Fitting a minibinder to a DUF551 protein

The site on this DUF551 domain-containing protein from Deefgea piscis poses a mixed chemical problem. Aromatic and aliphatic side chains lie among acidic groups and exposed backbone, so a binder has to cover greasy surface without leaving polar atoms short of partners.

The target: MNAALRYADFLDRLSPSDLPIPKVNAAYGAAAELRRLHADNIELTNDLLSTQADHGNAVEALLTLMENWTATTEGGLDDETTVLMALKDHEVWPGYRIGQQWFYASGDPCAEIPTHWMDIPRHPMDTAP

The starting binder, three helices in 63 residues: SSKEKRKQLKELLYEYAKKLAKKNPKRAKRLSKEVSKAKSEEELRDLLIIAVYYVKKSGIKPV

Predicted starting complex, target first:
Amino acid sequence: MNAALRYADFLDRLSPSDLPIPKVNAAYGAAAELRRLHADNIELTNDLLSTQADHGNAVEALLTLMENWTATTEGGLDDETTVLMALKDHEVWPGYRIGQQWFYASGDPCAEIPTHWMDIPRHPMDTAP
Amino acid sequence: SSKEKRKQLKELLYEYAKKLAKKNPKRAKRLSKEVSKAKSEEELRDLLIIAVYYVKKSGIKPV
């Protein structure tokens, strides 16, 4: 058991037979705060590990960027489906199409028509058993 | 939490934008704009793929 939880348990067990009432109440407050801080640390640690995993998955997705481009003239892309857009000057950004108009994923209009598009590479969690 | 996860992804993406700014200020600006407007973890993960791609193409080490 983490030391913070051990100290919180100890403080929670104090009573007016151990200390004057104002000090007992302060001990109960300190125990509650230790438990809150412990829970926060666990949550922050889990969020950090999850972000590190997302970073690793993005690096792996680079391996799939090389071979799946579809020329925009071929069709086959549904409206409002987010894909990678191949733009001029070697630019690639996530975006989608509505009719003849293209947009960045943010909703900003894209002033040019992409020459190619591809599905965003699959995250390993989307395909892993 | 979902809000905390999005905050961490944004911070990572802004670090990528900072790395790109020296070699390609226009891409760094576009990346920062897309990150600031993103509303979901999925949008941020899509942007992370592109950020890493651009940093690798530029010969810059990933974060």
């Amino acid at each position: 058991m983490n030391a913070a939880l051990r100290y919180a348990d100890f403080l929670d067990r104090l009573s007016p037979s151990d200390l004057p009432i104002p000090k007992v109440n302060a001990a109960y407050g300190a125990a509650a705060e230790l438990r809150r801080l412990h829970a926060d640390n666990i949550e922050l640690t889990n969020d950090l590990l999850s972000t590190q995993a997302d970073h690793g998955n993005a690096v792996e997705a680079l391996l799939t960027l090389m071979e799946n481009w579809t020329a925009t003239t071929e069709g086959g892309l549904d409206d409002e489906t987010t894909v990678l857009m191949a733009l001029k000057d070697h630019e690639v950004w996530p975006g989608y199409r509505i009719g003849q108009q293209w947009f960045y994923a943010s909703g900003d209009p894209c002033a040019e028509i992409p020459t190619h598009w591809m599905d965003i590479p699959r995250h390993p969690m989307d395909t892993a058993p | 939490s979902s809000k905390e996860k999005r905050k961490q992804l944004k911070e990572l993406l802004y670090e990528y934008a900072k790395k790109l700014a020296k070699k390609n200020p226009k891409r760094a600006k576009r990346l920062s704009k897309e990150v600031s407007k993103a509303k979901s973890e999925e949008e941020l993960r899509d942007l992370l793929i592109i950020a890493v791609y651009y940093v690798k193409k530029s010969g810059i080490k990933p974060v």

All structures and outcomes here are computed, with the effect of each change inferred from prediction and never measured. Each round alters the incumbent, the best design so far.

Round 1 makes R30K and L47N. Binder R30 lies against target W93 and Y104 and forms a salt bridge with D108, while binder L47 touches target P94. Which is predicted to bind more tightly, variant or incumbent?

Result: the incumbent, by far. The variant has no reliable placement on the target. Lysine lacks arginine's flat surface and asparagine is a polar substitute for leucine, so either could be responsible.

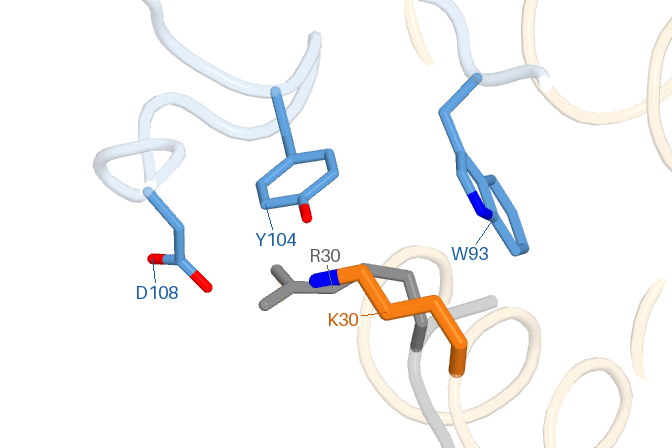
R30K beside target W93, Y104 and D108, with the old side chain gray, the new one orange and target residues blue. In every panel, a dashed line is a polar contact in that particular model; some don't hold up in repeat predictions, and the text doesn't count them.

Round 2 makes E42Q, at a third-helix position with no consistent target contact. Does predicted affinity stay intact?

Result: it actually rises, and this variant becomes the incumbent. Q42 rests against target R122, and binder L47 now reaches target W93. Shedding a negative charge near target D126 may help, though the contacts don't establish that.

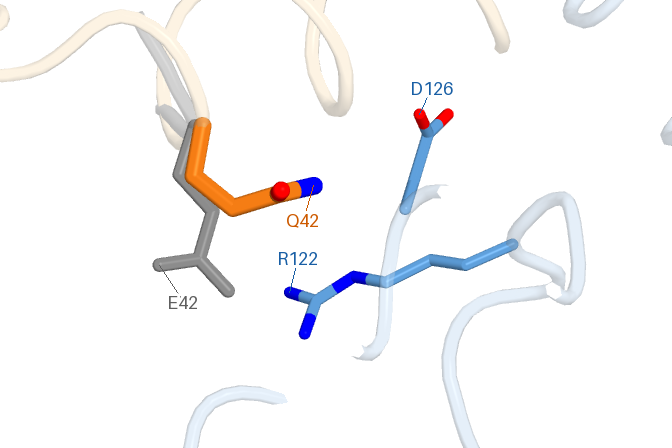
E42Q with target R122 and D126.

Round 3 pairs L12N with R30I. Binder L12 touches target H55, and R30 still spans target W93, Y104 and D108. Would the pair make modelled binding worse or better?

Result: worse. N12 hydrogen-bonds to target T51, and the binder's N-terminus loses contacts. I30 keeps W93 but gives up Y104 and the salt bridge, a plausible cost that can't be separated from L12N.

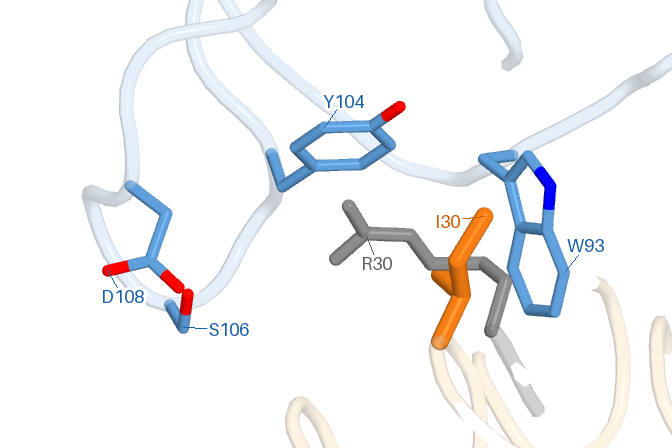
R30I with target W93, Y104 and D108.

Round 4 makes E34L and I50K. Binder E34 sits against target Y104 and hydrogen-bonds to S106 and the backbone of A105 and S106. Binder I50 nestles among target L84, V92, W93 and P94. What is the predicted call: keep, cut or indifferent?

Result: cut. Computed binding falls sharply, with no convincing complex. Leucine can't make glutamate's hydrogen bonds, and lysine brings charge to a greasy patch, so both are suspects.

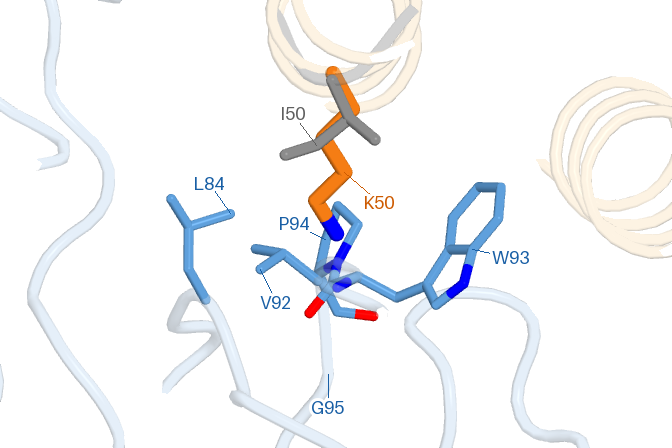
I50K overlaid on the incumbent's pose, with target L84, V92, W93 and P94.

Round 5 makes E34R and Y53R. Binder E34 holds the target's A105–S106 loop, and binder Y53 leans on target L62 and L65. If built, would this variant be expected to beat the incumbent?

Result: probably not; it falls far short and has no dependable pose. E34 is near the like-charged target D108, but arginine can't replace it as a hydrogen-bond acceptor. Charge beside the target's leucines could also hurt.

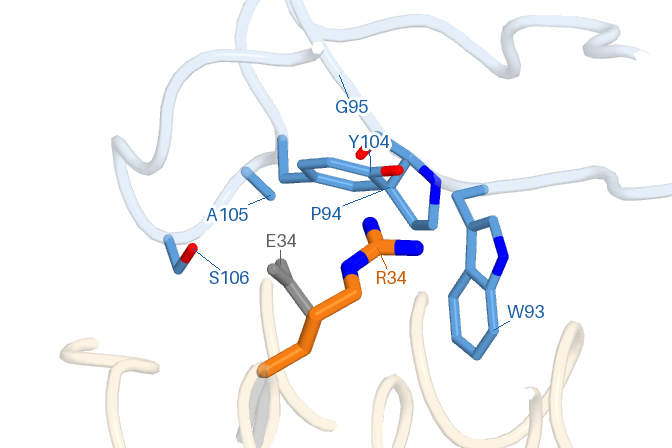
E34R overlaid on the incumbent's pose, with target Y104, A105 and S106.

Round 6 makes L31E and V52A. Binder L31 touches target W93, and binder V52 meets target V59 and L62. Is the variant expected to keep, gain or lose binding?

Result: it likely loses a great deal, and its position on the target is uncertain. Both changes remove nonpolar surface, and a carboxylate against W93 may be especially costly.

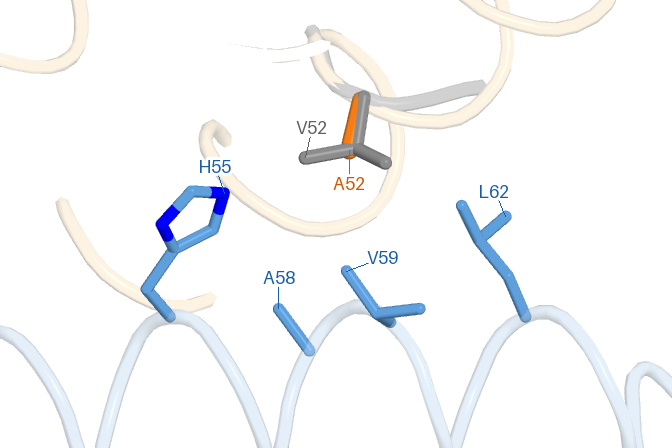
V52A with target H55, V59 and L62.

Round 7 makes E4N and L12H in the first helix, where E4 touches target L44 and L12 touches target H55. Does the prediction favor variant or incumbent?

Result: neither, so the incumbent stays. N4 has no regular partner, and H12 rests on target T51. Nearby contacts reshuffle with no net effect, suggesting that this end of the helix contributes little.

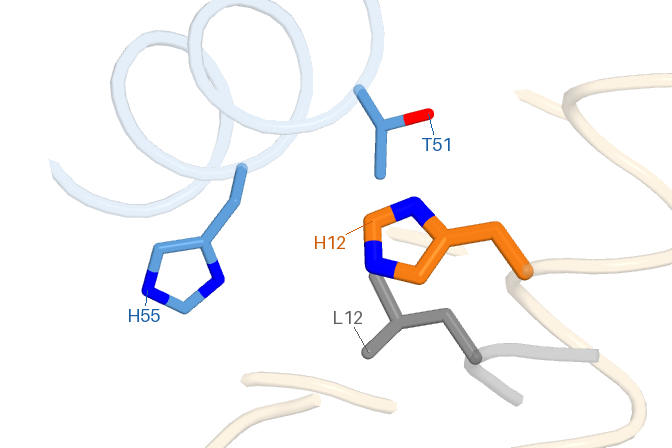
L12H with target T51 and H55.

Round 8 makes L48R and Y54H. Binder L48 lies against target D54, H55 and A58. Binder Y54 touches target W93 and hydrogen-bonds to E91 and the V92 backbone. Is modelled affinity preserved?

Result: it increases, and both changes are carried forward. R48 stays against target D54 and forms a salt bridge with D126, while H54 fits against target V92 and W93. Binder R27 and Y53 gain hydrogen bonds to the target backbone at D89 and H90, respectively. Arginine plausibly suits its acidic surroundings, and the smaller ring may allow a closer fit, but neither is tested alone.

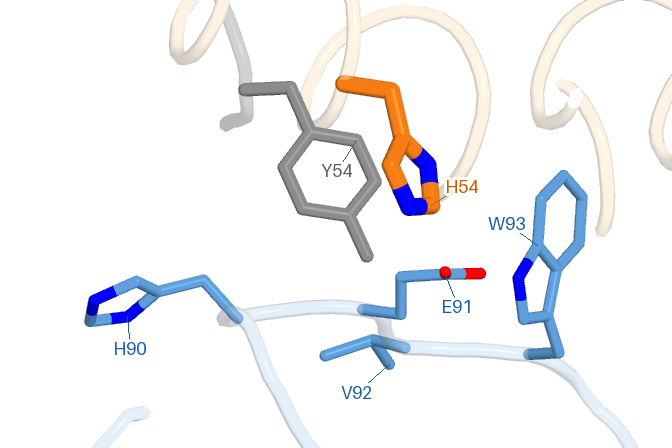
Y54H with target E91, V92 and W93.

Round 9 makes V63N at the binder's C-terminus, where valine has no lasting target contact. Would expected binding get better or worse?

Result: neither, and the change is dropped. The backbone of N63 hydrogen-bonds to target Q52, but a bond from a presumably mobile tail may be worth little.

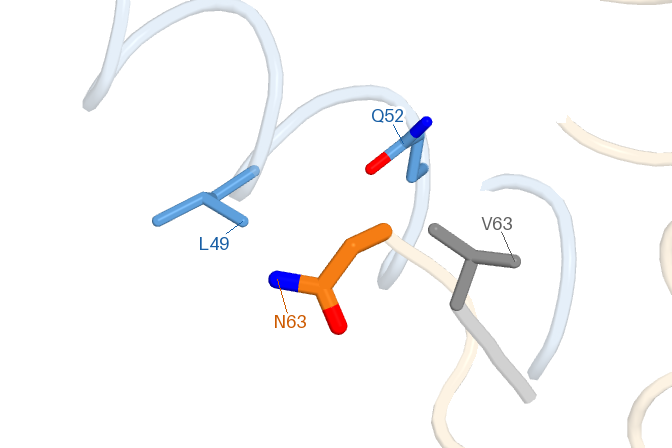
V63N with target L49 and Q52.

Round 10 makes S40T and V52E. Binder S40 sits in a loop without a target partner, and V52 now touches target H55. On the prediction, is this a keep, a cut or a matter of indifference?

Result: indifferent; computed binding is flat and the incumbent stays. T40 remains unengaged, while E52 hydrogen-bonds to target H55, perhaps offsetting the lost packing. Position 52 tolerates charge here, which casts more suspicion on L31E in round 6.

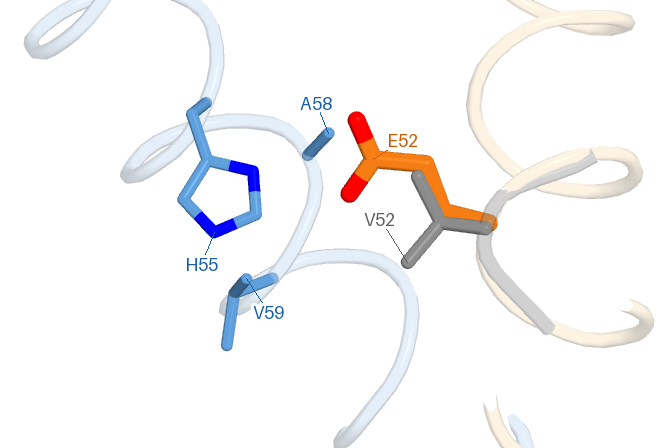
V52E with target H55, A58 and V59.

Round 11 makes K33H and E41V. Binder K33 forms a salt bridge with target D108, and E41 has no regular target contact. Would this variant be expected to outdo the incumbent?

Result: probably not; they come out even, and neither change is kept. H33 hydrogen-bonds to D108, apparently an adequate replacement, and V41 stays out of the interface.

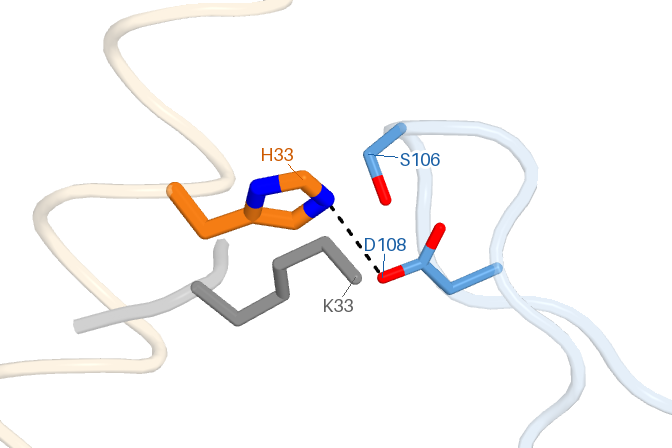
K33H with target S106 and D108.

Round 12 combines S40T and V63N, at binder loop positions that don't consistently touch the target. Should we expect binding to hold, grow or weaken?

Result: it likely holds, and the incumbent stays. Neither new residue finds a stable partner. The tail's hydrogen bond from round 9 doesn't recur, suggesting it was incidental.

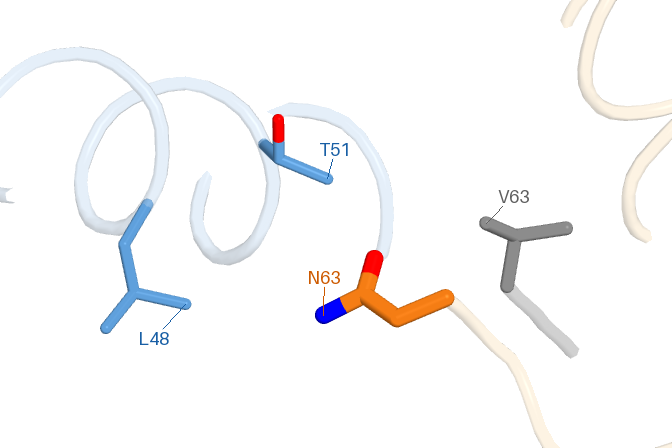
V63N with target L48 and T51.

Round 13 makes K33H alone, replacing the lysine paired with target D108. Which design is the tighter binder in the model?

Result: they look equivalent, so K33 remains. H33 again hydrogen-bonds to D108, while binder E34 loses its bond to the target's A105 backbone. A full positive charge seems unnecessary at position 33.

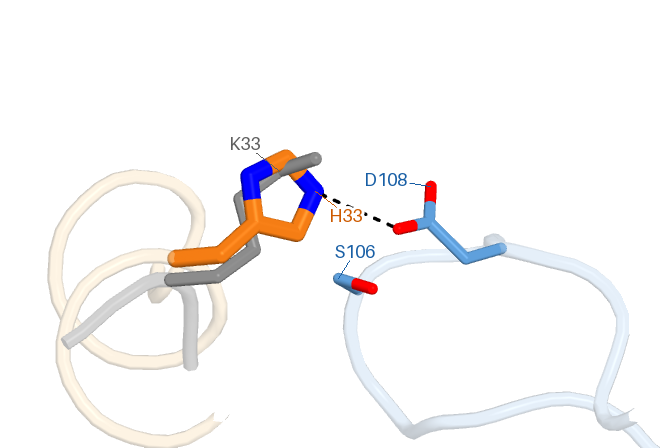
K33H with target S106 and D108.

Round 14 makes L20I and K57E. Binder L20 has no steady contact with the target, and K57 touches target H90. Does predicted affinity survive?

Result: yes, it is about unchanged, and the incumbent stays. Neither I20 nor E57 engages the target, while binder I49 picks up target V59. The lysine's contact with H90 appears dispensable.

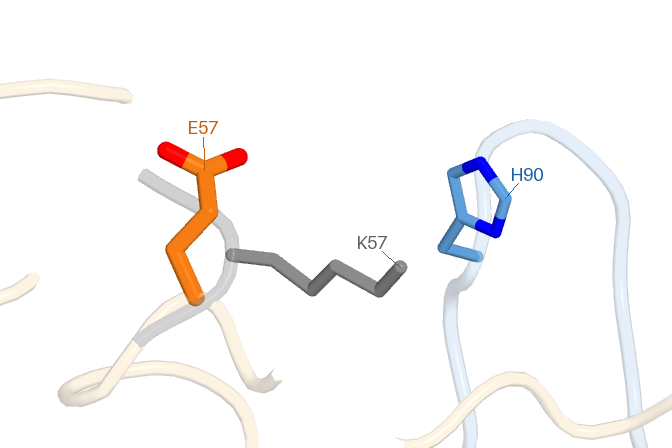
K57E with target H90.

Round 15 makes E34I and K37I. Binder E34 hydrogen-bonds to the target's A105–S106 loop, and K37 rests on target S106. Would these isoleucines help or hurt modelled binding?

Result: they hurt badly, leaving no trustworthy pose. Stripping polar partners from that loop is the likely cause, echoing the earlier changes at position 34, though K37I may contribute.

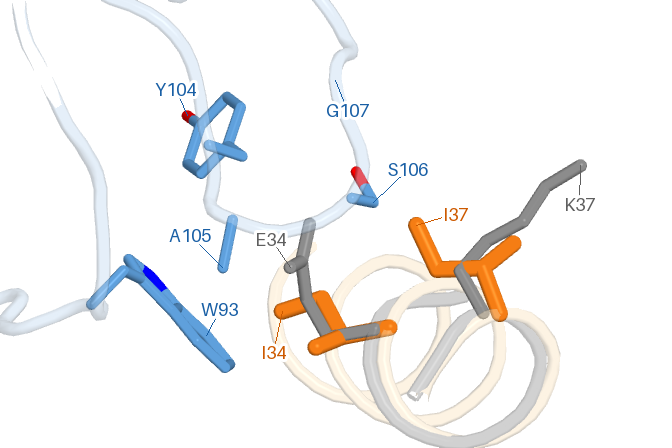
E34I and K37I overlaid on the incumbent's pose, with target Y104, A105 and S106.

Round 16 makes K33H and I50V. Binder K33 pairs with target D108, and I50 now contacts target L84, V92 and W93. Keep, cut or indifferent, going by the prediction?

Result: keep. Computed binding improves, and both changes enter the incumbent. H33 hydrogen-bonds to D108, while V50 trades target L84 for P94 and retains V92 and W93. Since K33H alone is neutral, I50V probably supplies the gain, perhaps because the shorter side chain seats more snugly.

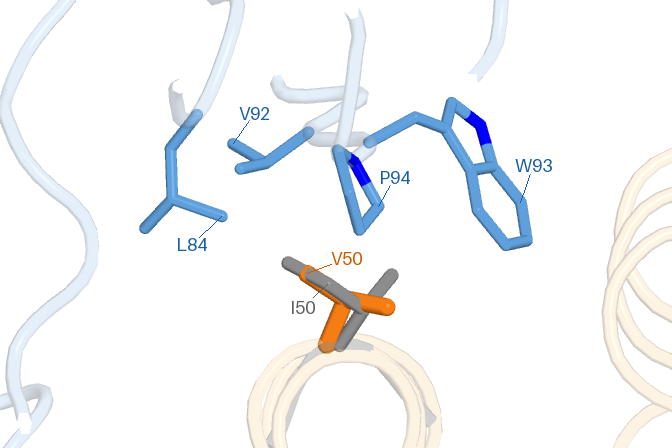
I50V with target L84, V92, W93 and P94.

Round 17 makes H54L. In the current incumbent, binder H54 lies against target V92 and W93 and hydrogen-bonds to the V92 backbone. Is the leucine version likely to bind more tightly?

Result: no, it is predicted to fall far short. L54 touches only W93, and binder K57 loses target H90. Tyrosine and histidine both offer a ring that can hydrogen-bond to this strand, and leucine's lack of one probably explains the loss.

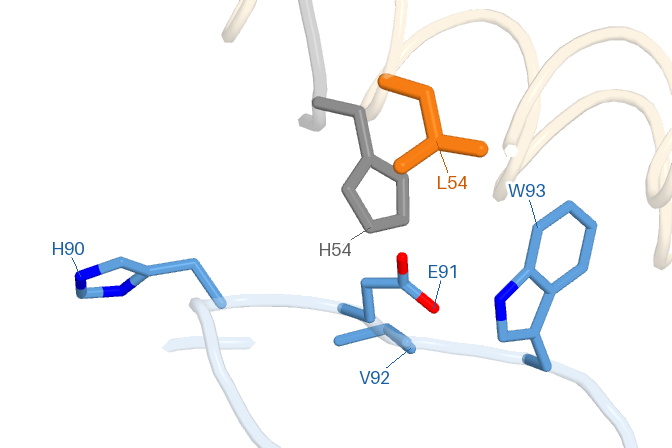
H54L with target E91, V92 and W93.

Round 18 makes Y16W and E34K. Binder Y16 hydrogen-bonds to target H55, and E34 still grips the target's A105–S106 loop. Is binding expected to be kept, gained or lost?

Result: lost, by a wide margin, with no credible docked arrangement. Lysine can't accept the loop's hydrogen bonds, though replacing Y16's hydroxyl with a bulkier ring system may also matter.

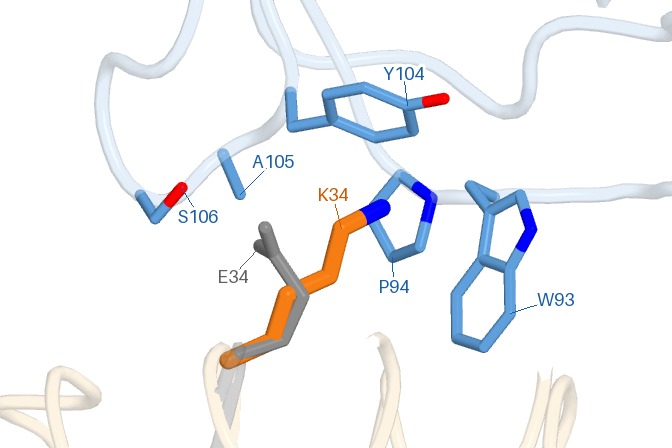
E34K overlaid on the incumbent's pose, with target Y104, A105 and S106.

The best design is the one from round 16, carrying K33H, E42Q, L48R, I50V and Y54H. It has a confidently modelled interface and is predicted to bind far better than the start.

Its sequence: SSKEKRKQLKELLYEYAKKLAKKNPKRAKRLSHEVSKAKSEQELRDLRIVAVYHVKKSGIKPV

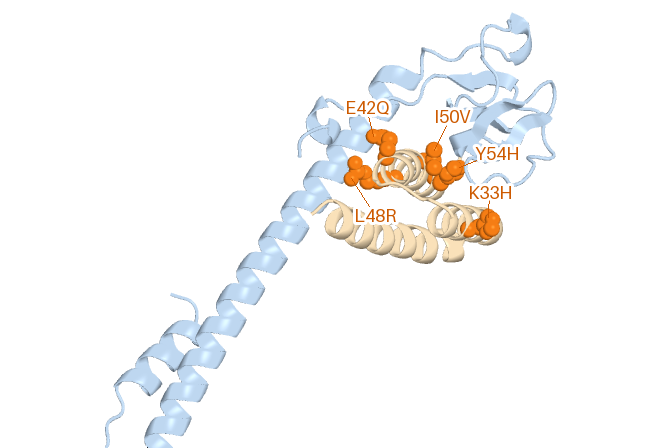
The final complex, with the target pale blue, the binder pale orange and side chains that differ from the start shown as orange spheres.

The predictions favor a binder whose second and third helices enclose target V92, W93 and P94. That means nonpolar side chains at binder positions 31, 47 and 50, with valine preferred to isoleucine at 50. Position 54 wants a ring that can hydrogen-bond to the target's V92 backbone, and leucine there is the clearest single loss.

Around that core, the predictions favor R30 across target W93, Y104 and D108, Y53 against target L62 and H90, and E34 at the target's A105–S106 loop. Every replacement of E34, greasy or positive, accompanies a collapse, although always alongside another change. Glutamine is favored over glutamate at binder position 42, and R48 plausibly suits the nearby target aspartates. Binder positions 4, 40, 41, 57 and 63 look forgiving. What the predictions argue against is putting charge into the greasy core or taking hydrogen-bond partners away from the target's exposed backbone.